Antibody Fv variants against an addiction module component

Target, an addiction module component: MSDELVAELEQIQAAYKAAVEAWIVAIKEEEALVSTAPKSIEDIDKWEDAHFREDDARNKVIELKQQYEDGLREKFFNF

Starting Fv: VH: QVQLQESGPGLVKPSQTLSLTCSFSGFSLSASLSRLGWIRQPSGKGLEWLAHIGFFGAKDYNPSLKSRLTISKDTSKNQVSLKITSVTAADTAVYFCAHRLAGRHYFDYWGQGTLVTVSS VL: DIQMTQSTSSLSASVGDRVTITCRASQSVLKFLNWYQQKPGKAVKLLIYYTSRLESGVPSRFSGSGSGTDYTLTISSLQQEDFATYFCQQTLDDPWTFGQGTKLEIK

Modelled complex:
Amino acid sequence: MSDELVAELEQIQAAYKAAVEAWIVAIKEEEALVSTAPKSIEDIDKWEDAHFREDDARNKVIELKQQYEDGLREKFFNF
Amino acid sequence: QVQLQESGPGLVKPSQTLSLTCSFSGFSLSASLSRLGWIRQPSGKGLEWLAHIGFFGAKDYNPSLKSRLTISKDTSKNQVSLKITSVTAADTAVYFCAHRLAGRHYFDYWGQGTLVTVSS
Amino acid sequence: DIQMTQSTSSLSASVGDRVTITCRASQSVLKFLNWYQQKPGKAVKLLIYYTSRLESGVPSRFSGSGSGTDYTLTISSLQQEDFATYFCQQTLDDPWTFGQGTKLEIK
């Protein structure tokens, strides 16, 4: 297994951790909007916009998690 | 099916404000799942992302241009607009409107572009 | 900002050729890399997203690969309709940035 693979796994791991932290922020922002009863159509639009942002953050985490798991499998399989 | 059509002034004088409009149609999807953005291409150069707006109000701008950009929407007309203030020759480009769905990190539909020339 | 560089601005090829277009990022983009096709006067078309995933309706002769900072778009057997400009885009970090494009021309 090359030093390049190990370095790439470390980069993926760091990016995955950062993406999870960003996703937690997006979840909290969405939760804050749901915790109040909507008073207008503008409030509903804000909830849906926060969901859009949470969906973006969540899918980045999913993609990075898959890359990390695949990289770990390659590393251990080749040993 | 999403369709996007840009319109703009064609020619703008330096120091004026450039105004662009993207008309969109063909939505069978909820607008809450979509964003529209503006991307430009100067002659013989690469593409530059400018801004995008969610149908419910979230706005993002290219930080290097943010002080000159305003993106807005008019949902009653199915339009998204971009204004660029204090234009110079560097703002001469083909301007594209582009569509993106929530959670997708790519632009799946684009308009054909509109040329804007900044010249005296 | 992450800079995307396509070192070849223009490439000449013939119908039937295998063509490879390269894209390099100033730092790793962890496969958050898209490819687009641009023809004059037409809407830009998404070809490939997340490095290697083909958009619906894109011919299977198109493929993408790469990791880290180095990515490639490959056309396995060039067709007449494939003469266009191709550009990459990273979507790992804001702002999302594009390569300058590679124009594929008739030899």
């Amino acid at each position: 297994m090359s030093d390049e693979l190990v370095a790439e796994l470390e980069q993926i791991q760091a990016a995955y951790k950062a993406a999870v932290e960003a996703w937690i922020v997006a979840i909290k922002e969405e939760e804050a909007l749901v915790s109040t009863a909507p008073k207008s159509i503008e409030d509903i639009d804000k909830w849906e916009d926060a969901h859009f942002r949470e969906d973006d953050a969540r899918n980045k985490v999913i993609e990075l998690k898959q890359q990390y798991e695949d990289g770990l499998r390659e590393k251990f399989f080749n040993f | 099916q999403v369709q996007l059509q840009e319109s703009g002034p064609g020619l703008v004088k330096p120091s004026q404000t450039l105004s662009l409009t993207c008309s969109f149609s063909g939505f069978s999807l909820s607008a809450s799942l979509s964003r529209l953005g503006w991307i430009r291409q100067p002659s013989g150069k690469g593409l530059e992302w400018l801004a995008h707006i969610g149908f419910f109000g979230a706005k993002d701008y290219n930080p290097s241009l943010k002080s000159r950009l305003t993106i807005s929407k008019d949902t009653s007309k199915n339009q998204v607009s971009l204004k660029i203030t204090s234009v110079t020759a560097a703002d001469t480009a083909v301007y594209f409107c582009a569509h993106r769905l929530a959670g997708r990190h790519y632009f799946d539909y684009w308009g054909q572009g509109t040329l804007v020339t900044v010249s005296s | 900002d992450i800079q995307m560089t396509q070192s070849t601005s223009s490439l000449s090829a013939s119908v039937g050729d295998r063509v490879t277009i390269t894209c390099r990022a100033s730092q790793s983009v962890l496969k958050f890399l898209n490819w687009y096709q641009q023809k004059p006067g037409k809407a830009v078309k998404l070809l490939i997203y997340y490095t290697s995933r083909l958009e619906s309706g894109v011919p299977s002769r198109f493929s993408g690969s790469g990791s880290g900072t180095d990515y490639t778009l490959t056309i396995s057997s060039l067709q007449q309709e494939d003469f266009a400009t191709y550009f990459c885009q990273q979507t790992l970090d804001d702002p999302w940035t594009f390569g300058q494009g590679t124009k594929l021309e008739i030899k």

The site is helical, with an acidic stretch (Glu48, Asp49, Asp55, Asp56) around Phe52, followed by Lys60, Glu63 and a patch formed by Ile12, Leu64 and Gln67. Antibody residues are labelled heavy-chain or light-chain and numbered sequentially along each chain; unlabelled residues are the target's. All structures and effects on binding here are computed predictions, not measurements. The starting Fv serves as the first lead.

The first design makes the light-chain change Leu30Ser. The leucine, in CDR-L1, rests against Ile12 and Leu64, and its backbone hydrogen-bonds to Gln67. The modelled interface deteriorates sharply. The Fv can no longer be placed reliably, which suggests that a small polar side chain cannot replace leucine on this hydrophobic patch.

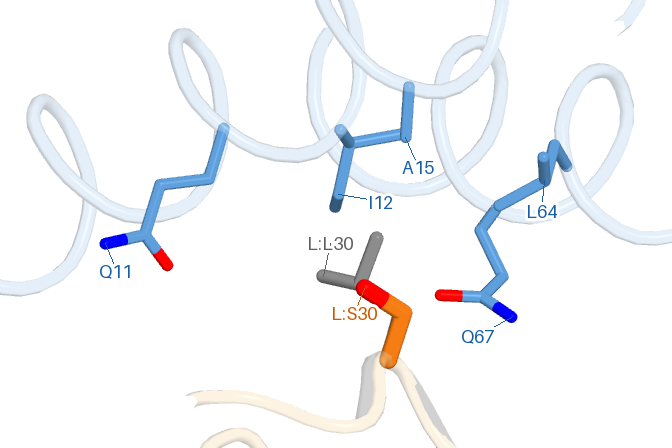
Light-chain Leu30Ser laid onto the earlier pose, with the old side chain gray, the new one orange, and target Gln11, Ile12, Ala15, Leu64 and Gln67 blue. In every panel, a dashed line is a polar contact in that particular model; only those that persist from model to model count as bonds in the text.

Next, heavy-chain Asp60Ile/Leu101Arg joins light-chain Ser28Gly. The old residues only graze target Arg53, Phe52 and Gln11, respectively. This design underperforms in silico. The isoleucine brushes Asp49, the arginine has no stable partner, the glycine stays near Gln11, and heavy-chain Phe56 gains contact with Trp47. These contacts do not explain the decline.

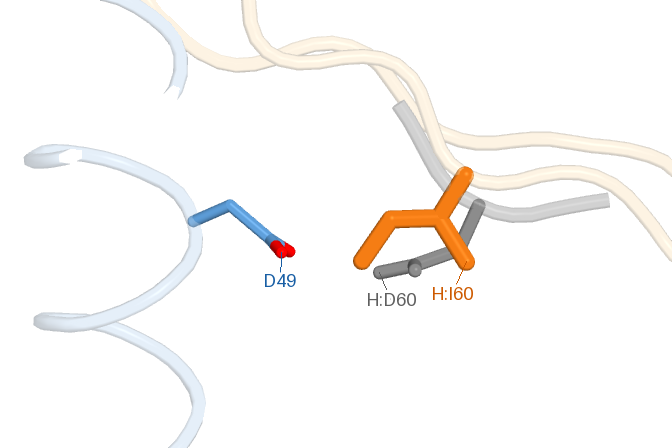
Heavy-chain Asp60Ile near target Asp49, with the old binder laid onto the new pose.

Heavy-chain Ser32Lys/Arg35Met comes with light-chain Arg53Leu. The serine skims Glu48, heavy-chain Arg35 forms a salt bridge with Asp49 and lies against Phe52, and light-chain Arg53 pairs with Glu63. The set is predicted to impair binding severely. No dependable complex emerges, plausibly because neutral side chains replace arginines that complement the acidic surface.

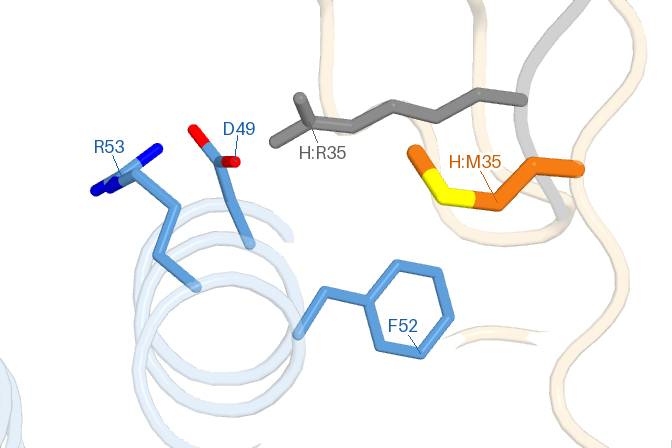
Heavy-chain Arg35Met with target Asp49, Phe52 and Arg53.

Heavy-chain Leu33Met alters a CDR-H1 residue in marginal contact with Phe52. Predicted binding is essentially unchanged, and the starting Fv remains the current lead. Methionine reaches Trp47, Glu48 and His51, but the extra contact seems to bring no net benefit.

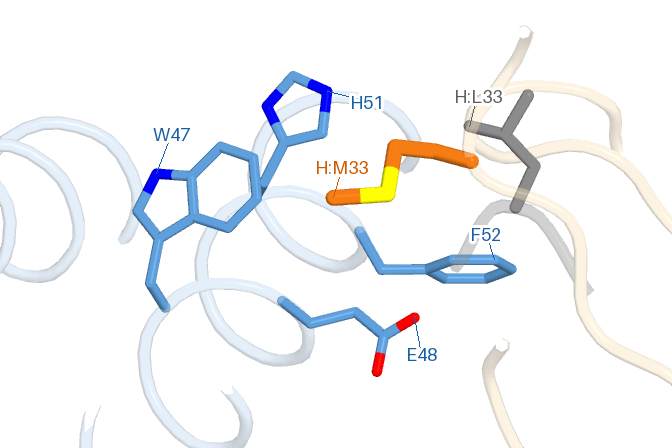
Heavy-chain Leu33Met with target Trp47, Glu48, His51 and Phe52.

The next design combines heavy-chain Ser32Phe/Leu101Arg with light-chain Tyr50Leu. The serine and leucine lightly touch Glu48 and Phe52, respectively, while the CDR-L2 tyrosine leans on Glu63. It outperforms the starting Fv in silico and becomes the current lead, carrying all three changes forward. The phenylalanine has no lasting contact, the arginine grazes Phe52, the new leucine still meets Glu63, and light-chain Leu30 loses Leu64. Nothing here clearly explains the gain, and no single change can take the credit.

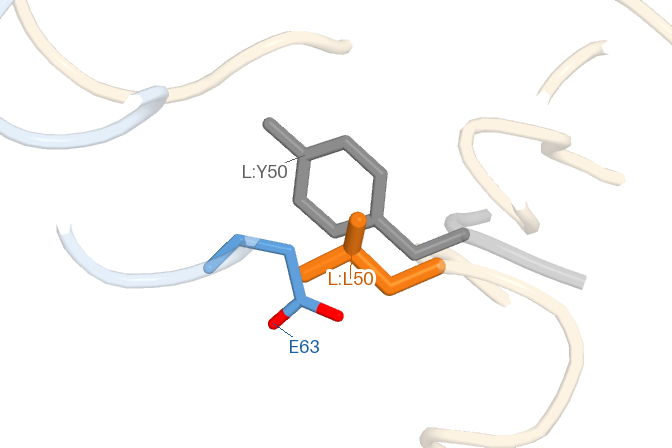
Light-chain Tyr50Leu beside target Glu63.

Heavy-chain His105Phe replaces a CDR-H3 histidine that hydrogen-bonds to the Asp56 backbone and sits against Asn59 and Lys60. The modelled interface improves, and this change joins the current lead. Phenylalanine gives up the hydrogen bond but lies across Asp56, Asn59 and Lys60, and light-chain Leu30 regains Leu64. A nonpolar ring probably suits the aliphatic portions of these polar residues, such as the long stem of Lys60.

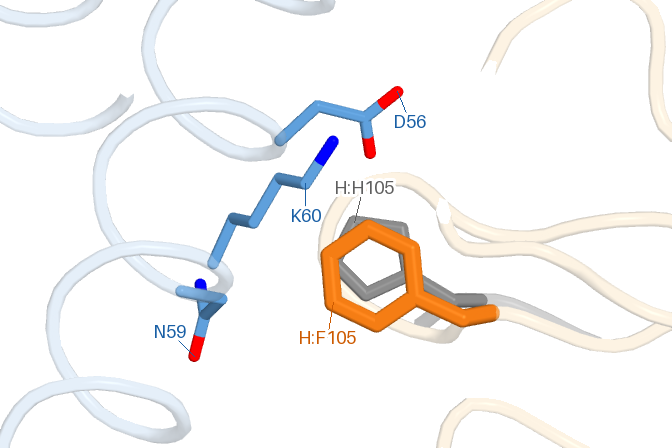
Heavy-chain His105Phe with target Asp56, Asn59 and Lys60.

Heavy-chain Gly57His is paired with light-chain Leu30Thr/Leu50Tyr. The glycine's backbone hydrogen-bonds to Glu48; light-chain Leu30 covers Gln11, Ile12 and Leu64 and bonds to Gln67; light-chain Leu50 meets Glu63. The design underperforms the current lead by a wide margin in silico, with no reliable placement. Tyrosine was compatible with the starting complex, so likelier causes are poor hydrophobic cover by threonine, as with serine, or strain in CDR-H2 without its glycine.

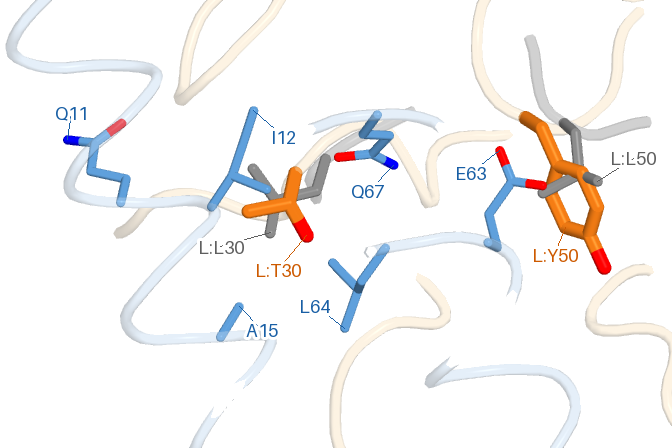
Light-chain Leu30Thr/Leu50Tyr with target Gln11, Ile12, Ala15, Glu63, Leu64 and Gln67.

Heavy-chain Leu33Phe changes a leucine that, in the current lead, contacts His51 and Asp55. It is predicted to impair binding. The ring keeps His51 and exchanges Asp55 for Trp47. Since flexible methionine was tolerated in the starting Fv, a rigid, bulky ring may be harder to accommodate.

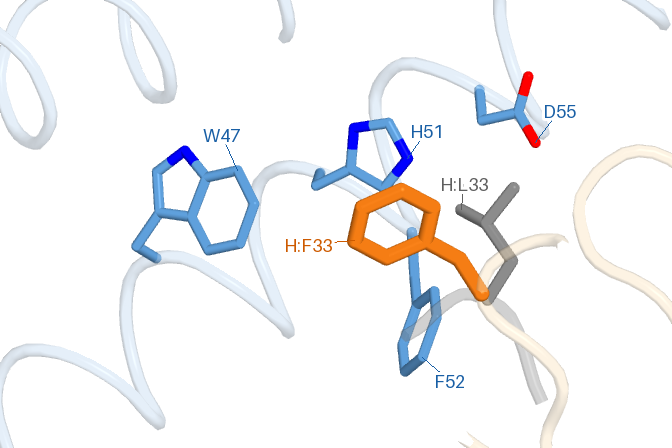
Heavy-chain Leu33Phe with target Trp47, His51, Phe52 and Asp55.

In CDR-H3, heavy-chain Arg100Leu replaces an arginine that rests on Phe52 and forms a salt bridge with Asp56. The modelled interface deteriorates. Leucine retains Phe52 but cannot pair with the carboxylate; heavy-chain Phe105 also loses Asp56, and light-chain Leu30 loses Ile12. The charge pair appears to help seat the Fv.

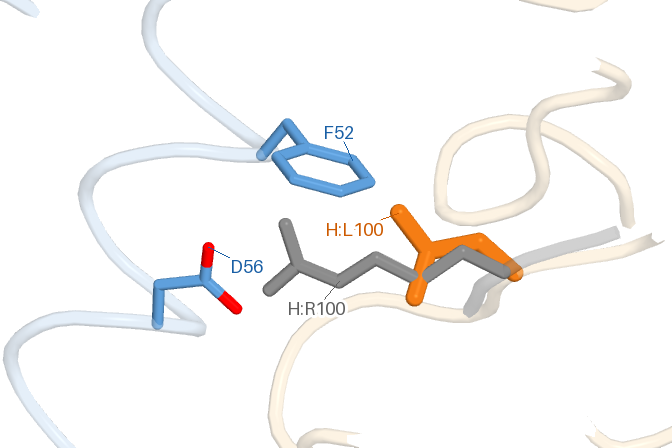
Heavy-chain Arg100Leu with target Phe52 and Asp56.

Heavy-chain Gly54Lys adds a side chain in CDR-H2 where glycine only skirts Glu48. In silico, the design underperforms. Lysine contacts Glu48 and Phe52 and forms a salt bridge with Asp49, but heavy-chain Arg35 loses its own bridge there. Heavy-chain Asp60 also comes close to the like-charged Asp49, and heavy-chain Arg100 leaves Phe52. The added charge seems to displace an existing network.

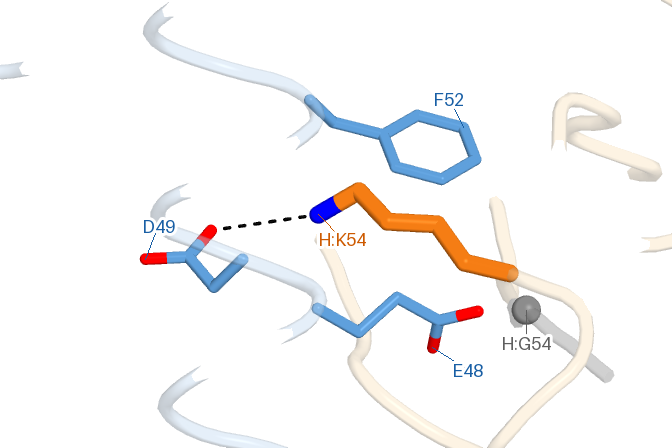
Heavy-chain Gly54Lys with target Glu48, Asp49 and Phe52.

Heavy-chain Ala102Val enlarges a CDR-H3 residue lying against Phe52 and Asp55. The change is predicted to impair binding. Valine has the same partners, so the contacts alone give no reason; its branched side chain may be too large for the space.

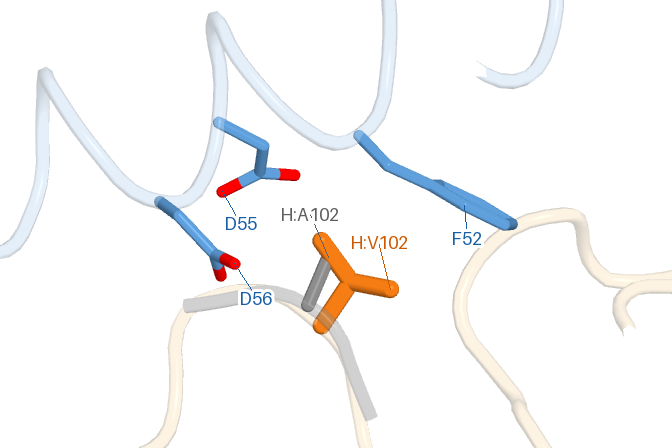
Heavy-chain Ala102Val with target Phe52, Asp55 and Asp56.

Heavy-chain Leu33Val/Arg35Pro/Gly103Thr follows. The leucine touches His51 and Asp55, the arginine engages Asp49 and Phe52, and the glycine's backbone hydrogen-bonds to Asp56. The modelled interface deteriorates greatly, leaving the Fv's position uncertain. Proline cannot form the salt bridge and threonine may distort CDR-H3, although the effects cannot be separated.

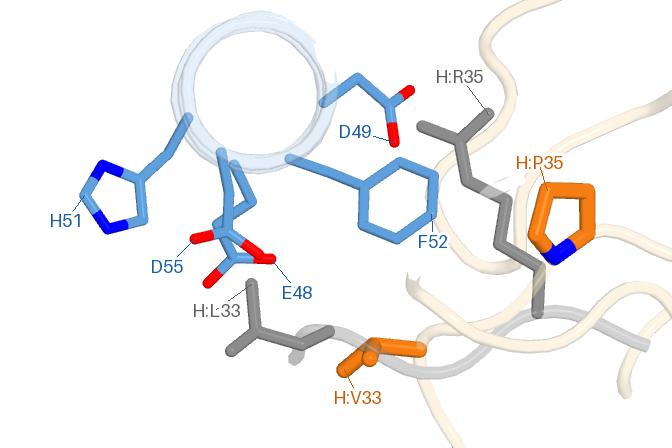
Heavy-chain Leu33Val/Arg35Pro with target Glu48, Asp49, His51, Phe52 and Asp55.

Another design joins heavy-chain Arg35Asn/Ala102Phe to light-chain Leu30Ser. The arginine holds Asp49 and Phe52, the alanine meets Phe52 and Asp55, and the leucine covers Gln11, Ile12 and Leu64. It underperforms heavily in silico. Asparagine finds no consistent partner, phenylalanine contacts Phe52 and Asp56, and serine keeps only the backbone bond to Gln67. Neighbouring contacts rearrange: heavy-chain Phe55 and Phe56 lose their backbone bonds to Glu48, while heavy-chain Ala58 gains one to Asp49. Weakening both ends of the interface probably contributes.

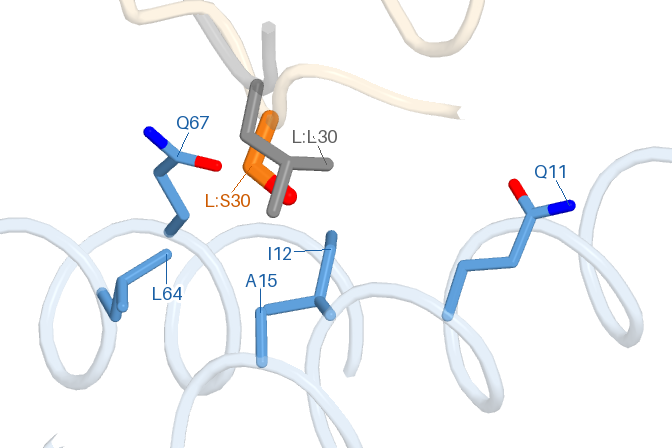
Light-chain Leu30Ser with target Gln11, Ile12, Ala15, Leu64 and Gln67.

Heavy-chain Phe56Leu replaces a CDR-H2 residue whose ring lies on Ile44 and Glu48 and whose backbone bonds to Glu48. The design is about level with the current lead in silico and is not carried forward. Leucine preserves these interactions and adds Trp47, suggesting that a nonpolar side chain here need not be aromatic.

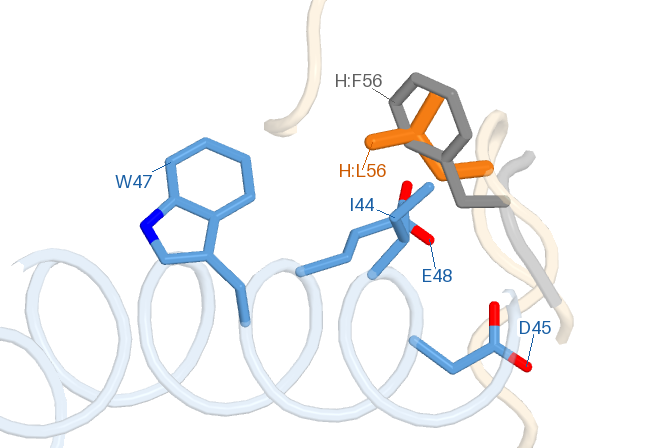
Heavy-chain Phe56Leu with target Ile44, Asp45, Trp47 and Glu48.

Light-chain Arg53Asn changes the CDR-L2 arginine that forms a salt bridge with Glu63. Predicted binding holds roughly steady, and the current lead stays. Asparagine makes no persistent contact, so this bridge appears dispensable, as ion pairs exposed to water often are.

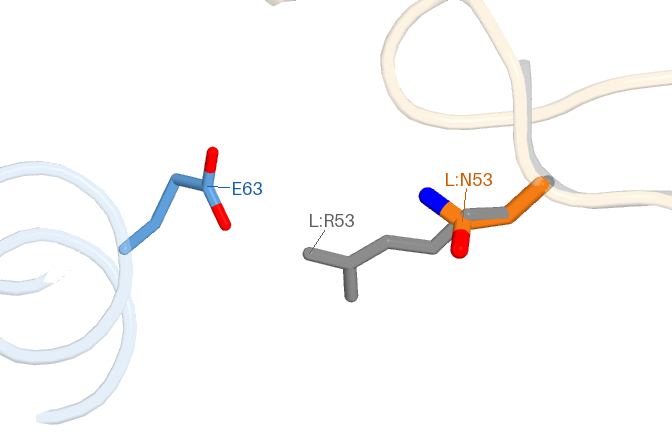
Light-chain Arg53Asn beside target Glu63.

Heavy-chain Phe56His/Phe105Arg is combined with light-chain Ser28Asn. The first ring contacts Ile44 and Glu48, the second spans Asp56, Asn59 and Lys60, and the serine brushes Gln11. The modelled interface deteriorates. Histidine hydrogen-bonds to Asp45 and Glu48, asparagine to Glu8 and Gln11, and light-chain Asp93 gains a salt bridge with Lys60. However, the arginine puts positive charge beside Lys60, and heavy-chain Phe55 loses its backbone bond to Glu48. Repulsion and lost nonpolar contact may outweigh the polar gains.

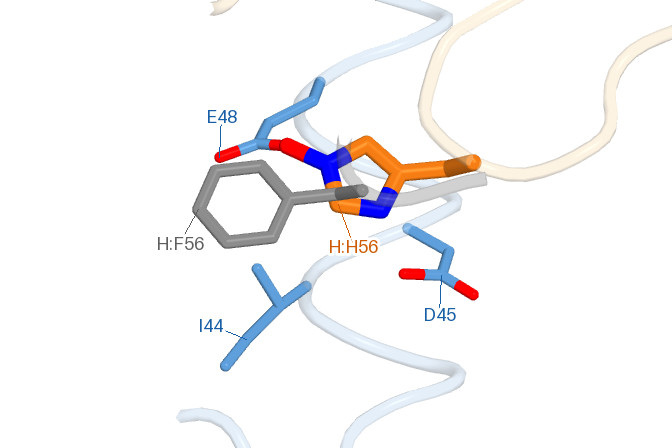
Heavy-chain Phe56His with target Ile44, Asp45 and Glu48.

Heavy-chain Ala58Tyr/Gly103Tyr accompanies light-chain Leu50Glu. The alanine sits against Glu48 and Asp49 with a backbone bond to Glu48, the glycine bonds to Asp56, and the leucine touches Glu63. Together the changes are predicted to impair binding drastically, and no trustworthy arrangement results. The tyrosines may crowd closely fitting loops, while glutamate could repel Glu63.

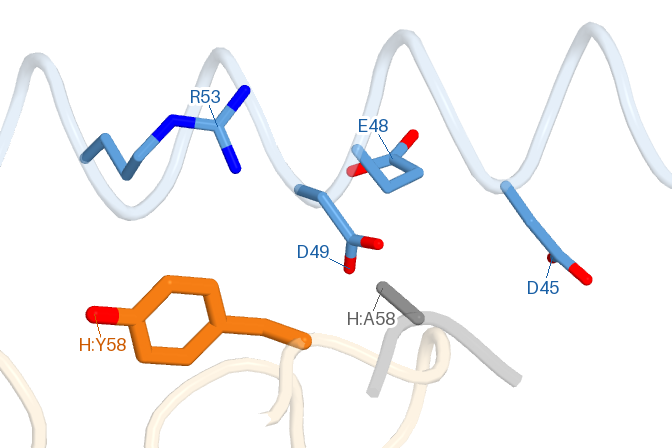
Heavy-chain Ala58Tyr with target Asp45, Glu48, Asp49 and Arg53.

Heavy-chain Arg101Gly/Phe105Tyr comes with light-chain Phe32Asp. The arginine grazes Phe52, heavy-chain Phe105 covers Asp56, Asn59 and Lys60, and light-chain Phe32 lies over Lys60, Glu63 and Leu64. The design greatly underperforms in silico, and its contacts cannot be assigned reliably. Trading a ring for a carboxylate near Glu63 and Leu64 is a plausible cause, though the CDR-H3 changes may contribute.

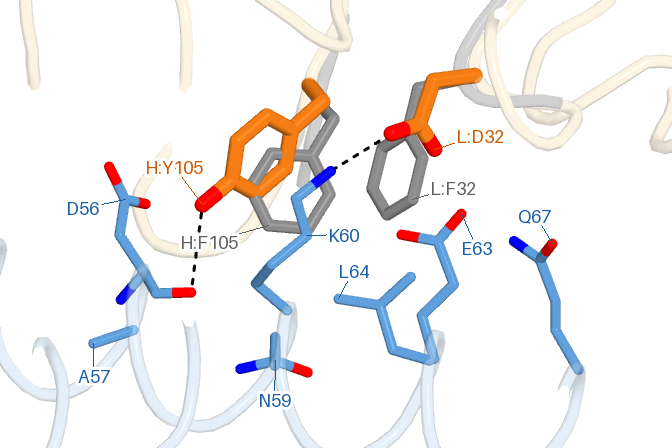
Heavy-chain Phe105Tyr and light-chain Phe32Asp with target Asp56, Ala57, Asn59, Lys60, Glu63, Leu64 and Gln67.

The best design overall carries heavy-chain Ser32Phe/Leu101Arg/His105Phe and light-chain Tyr50Leu. It far outperforms the starting Fv in silico, and its interface is predicted with confidence.

Final Fv: VH: QVQLQESGPGLVKPSQTLSLTCSFSGFSLSAFLSRLGWIRQPSGKGLEWLAHIGFFGAKDYNPSLKSRLTISKDTSKNQVSLKITSVTAADTAVYFCAHRRAGRFYFDYWGQGTLVTVSS VL: DIQMTQSTSSLSASVGDRVTITCRASQSVLKFLNWYQQKPGKAVKLLIYLTSRLESGVPSRFSGSGSGTDYTLTISSLQQEDFATYFCQQTLDDPWTFGQGTKLEIK

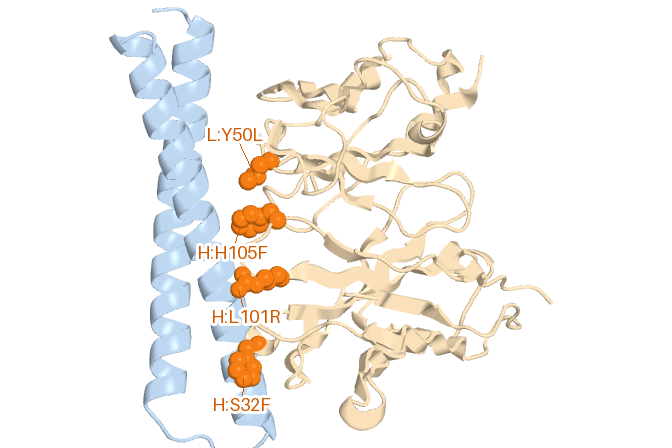
The final complex, with the target pale blue, the binder pale orange and side chains that differ from the start as orange spheres.

At the target's acidic centre, the predictions favor arginines at heavy-chain positions 35 and 100, pairing with Asp49 and Asp56 while resting on Phe52; only the latter is tested alone. Further along, they favor nonpolar cover: heavy-chain Phe105 over Asp56, Asn59 and Lys60, light-chain Leu30 on Ile12 and Leu64, and probably light-chain Phe32 over Lys60, Glu63 and Leu64. Small residues are preferred where loops approach closely, notably heavy-chain Ala102 and, judging from combined changes, heavy-chain Gly57, Ala58 and Gly103, whose backbones bond to Glu48 or Asp56.

There is room for methionine at heavy-chain position 33, leucine at heavy-chain position 56 and asparagine at light-chain position 53. The predictions argue against a small polar residue at light-chain position 30, extra bulk at heavy-chain positions 33 and 102, a lysine competing for Asp49 and, less certainly, like charges beside Lys60 or Glu63.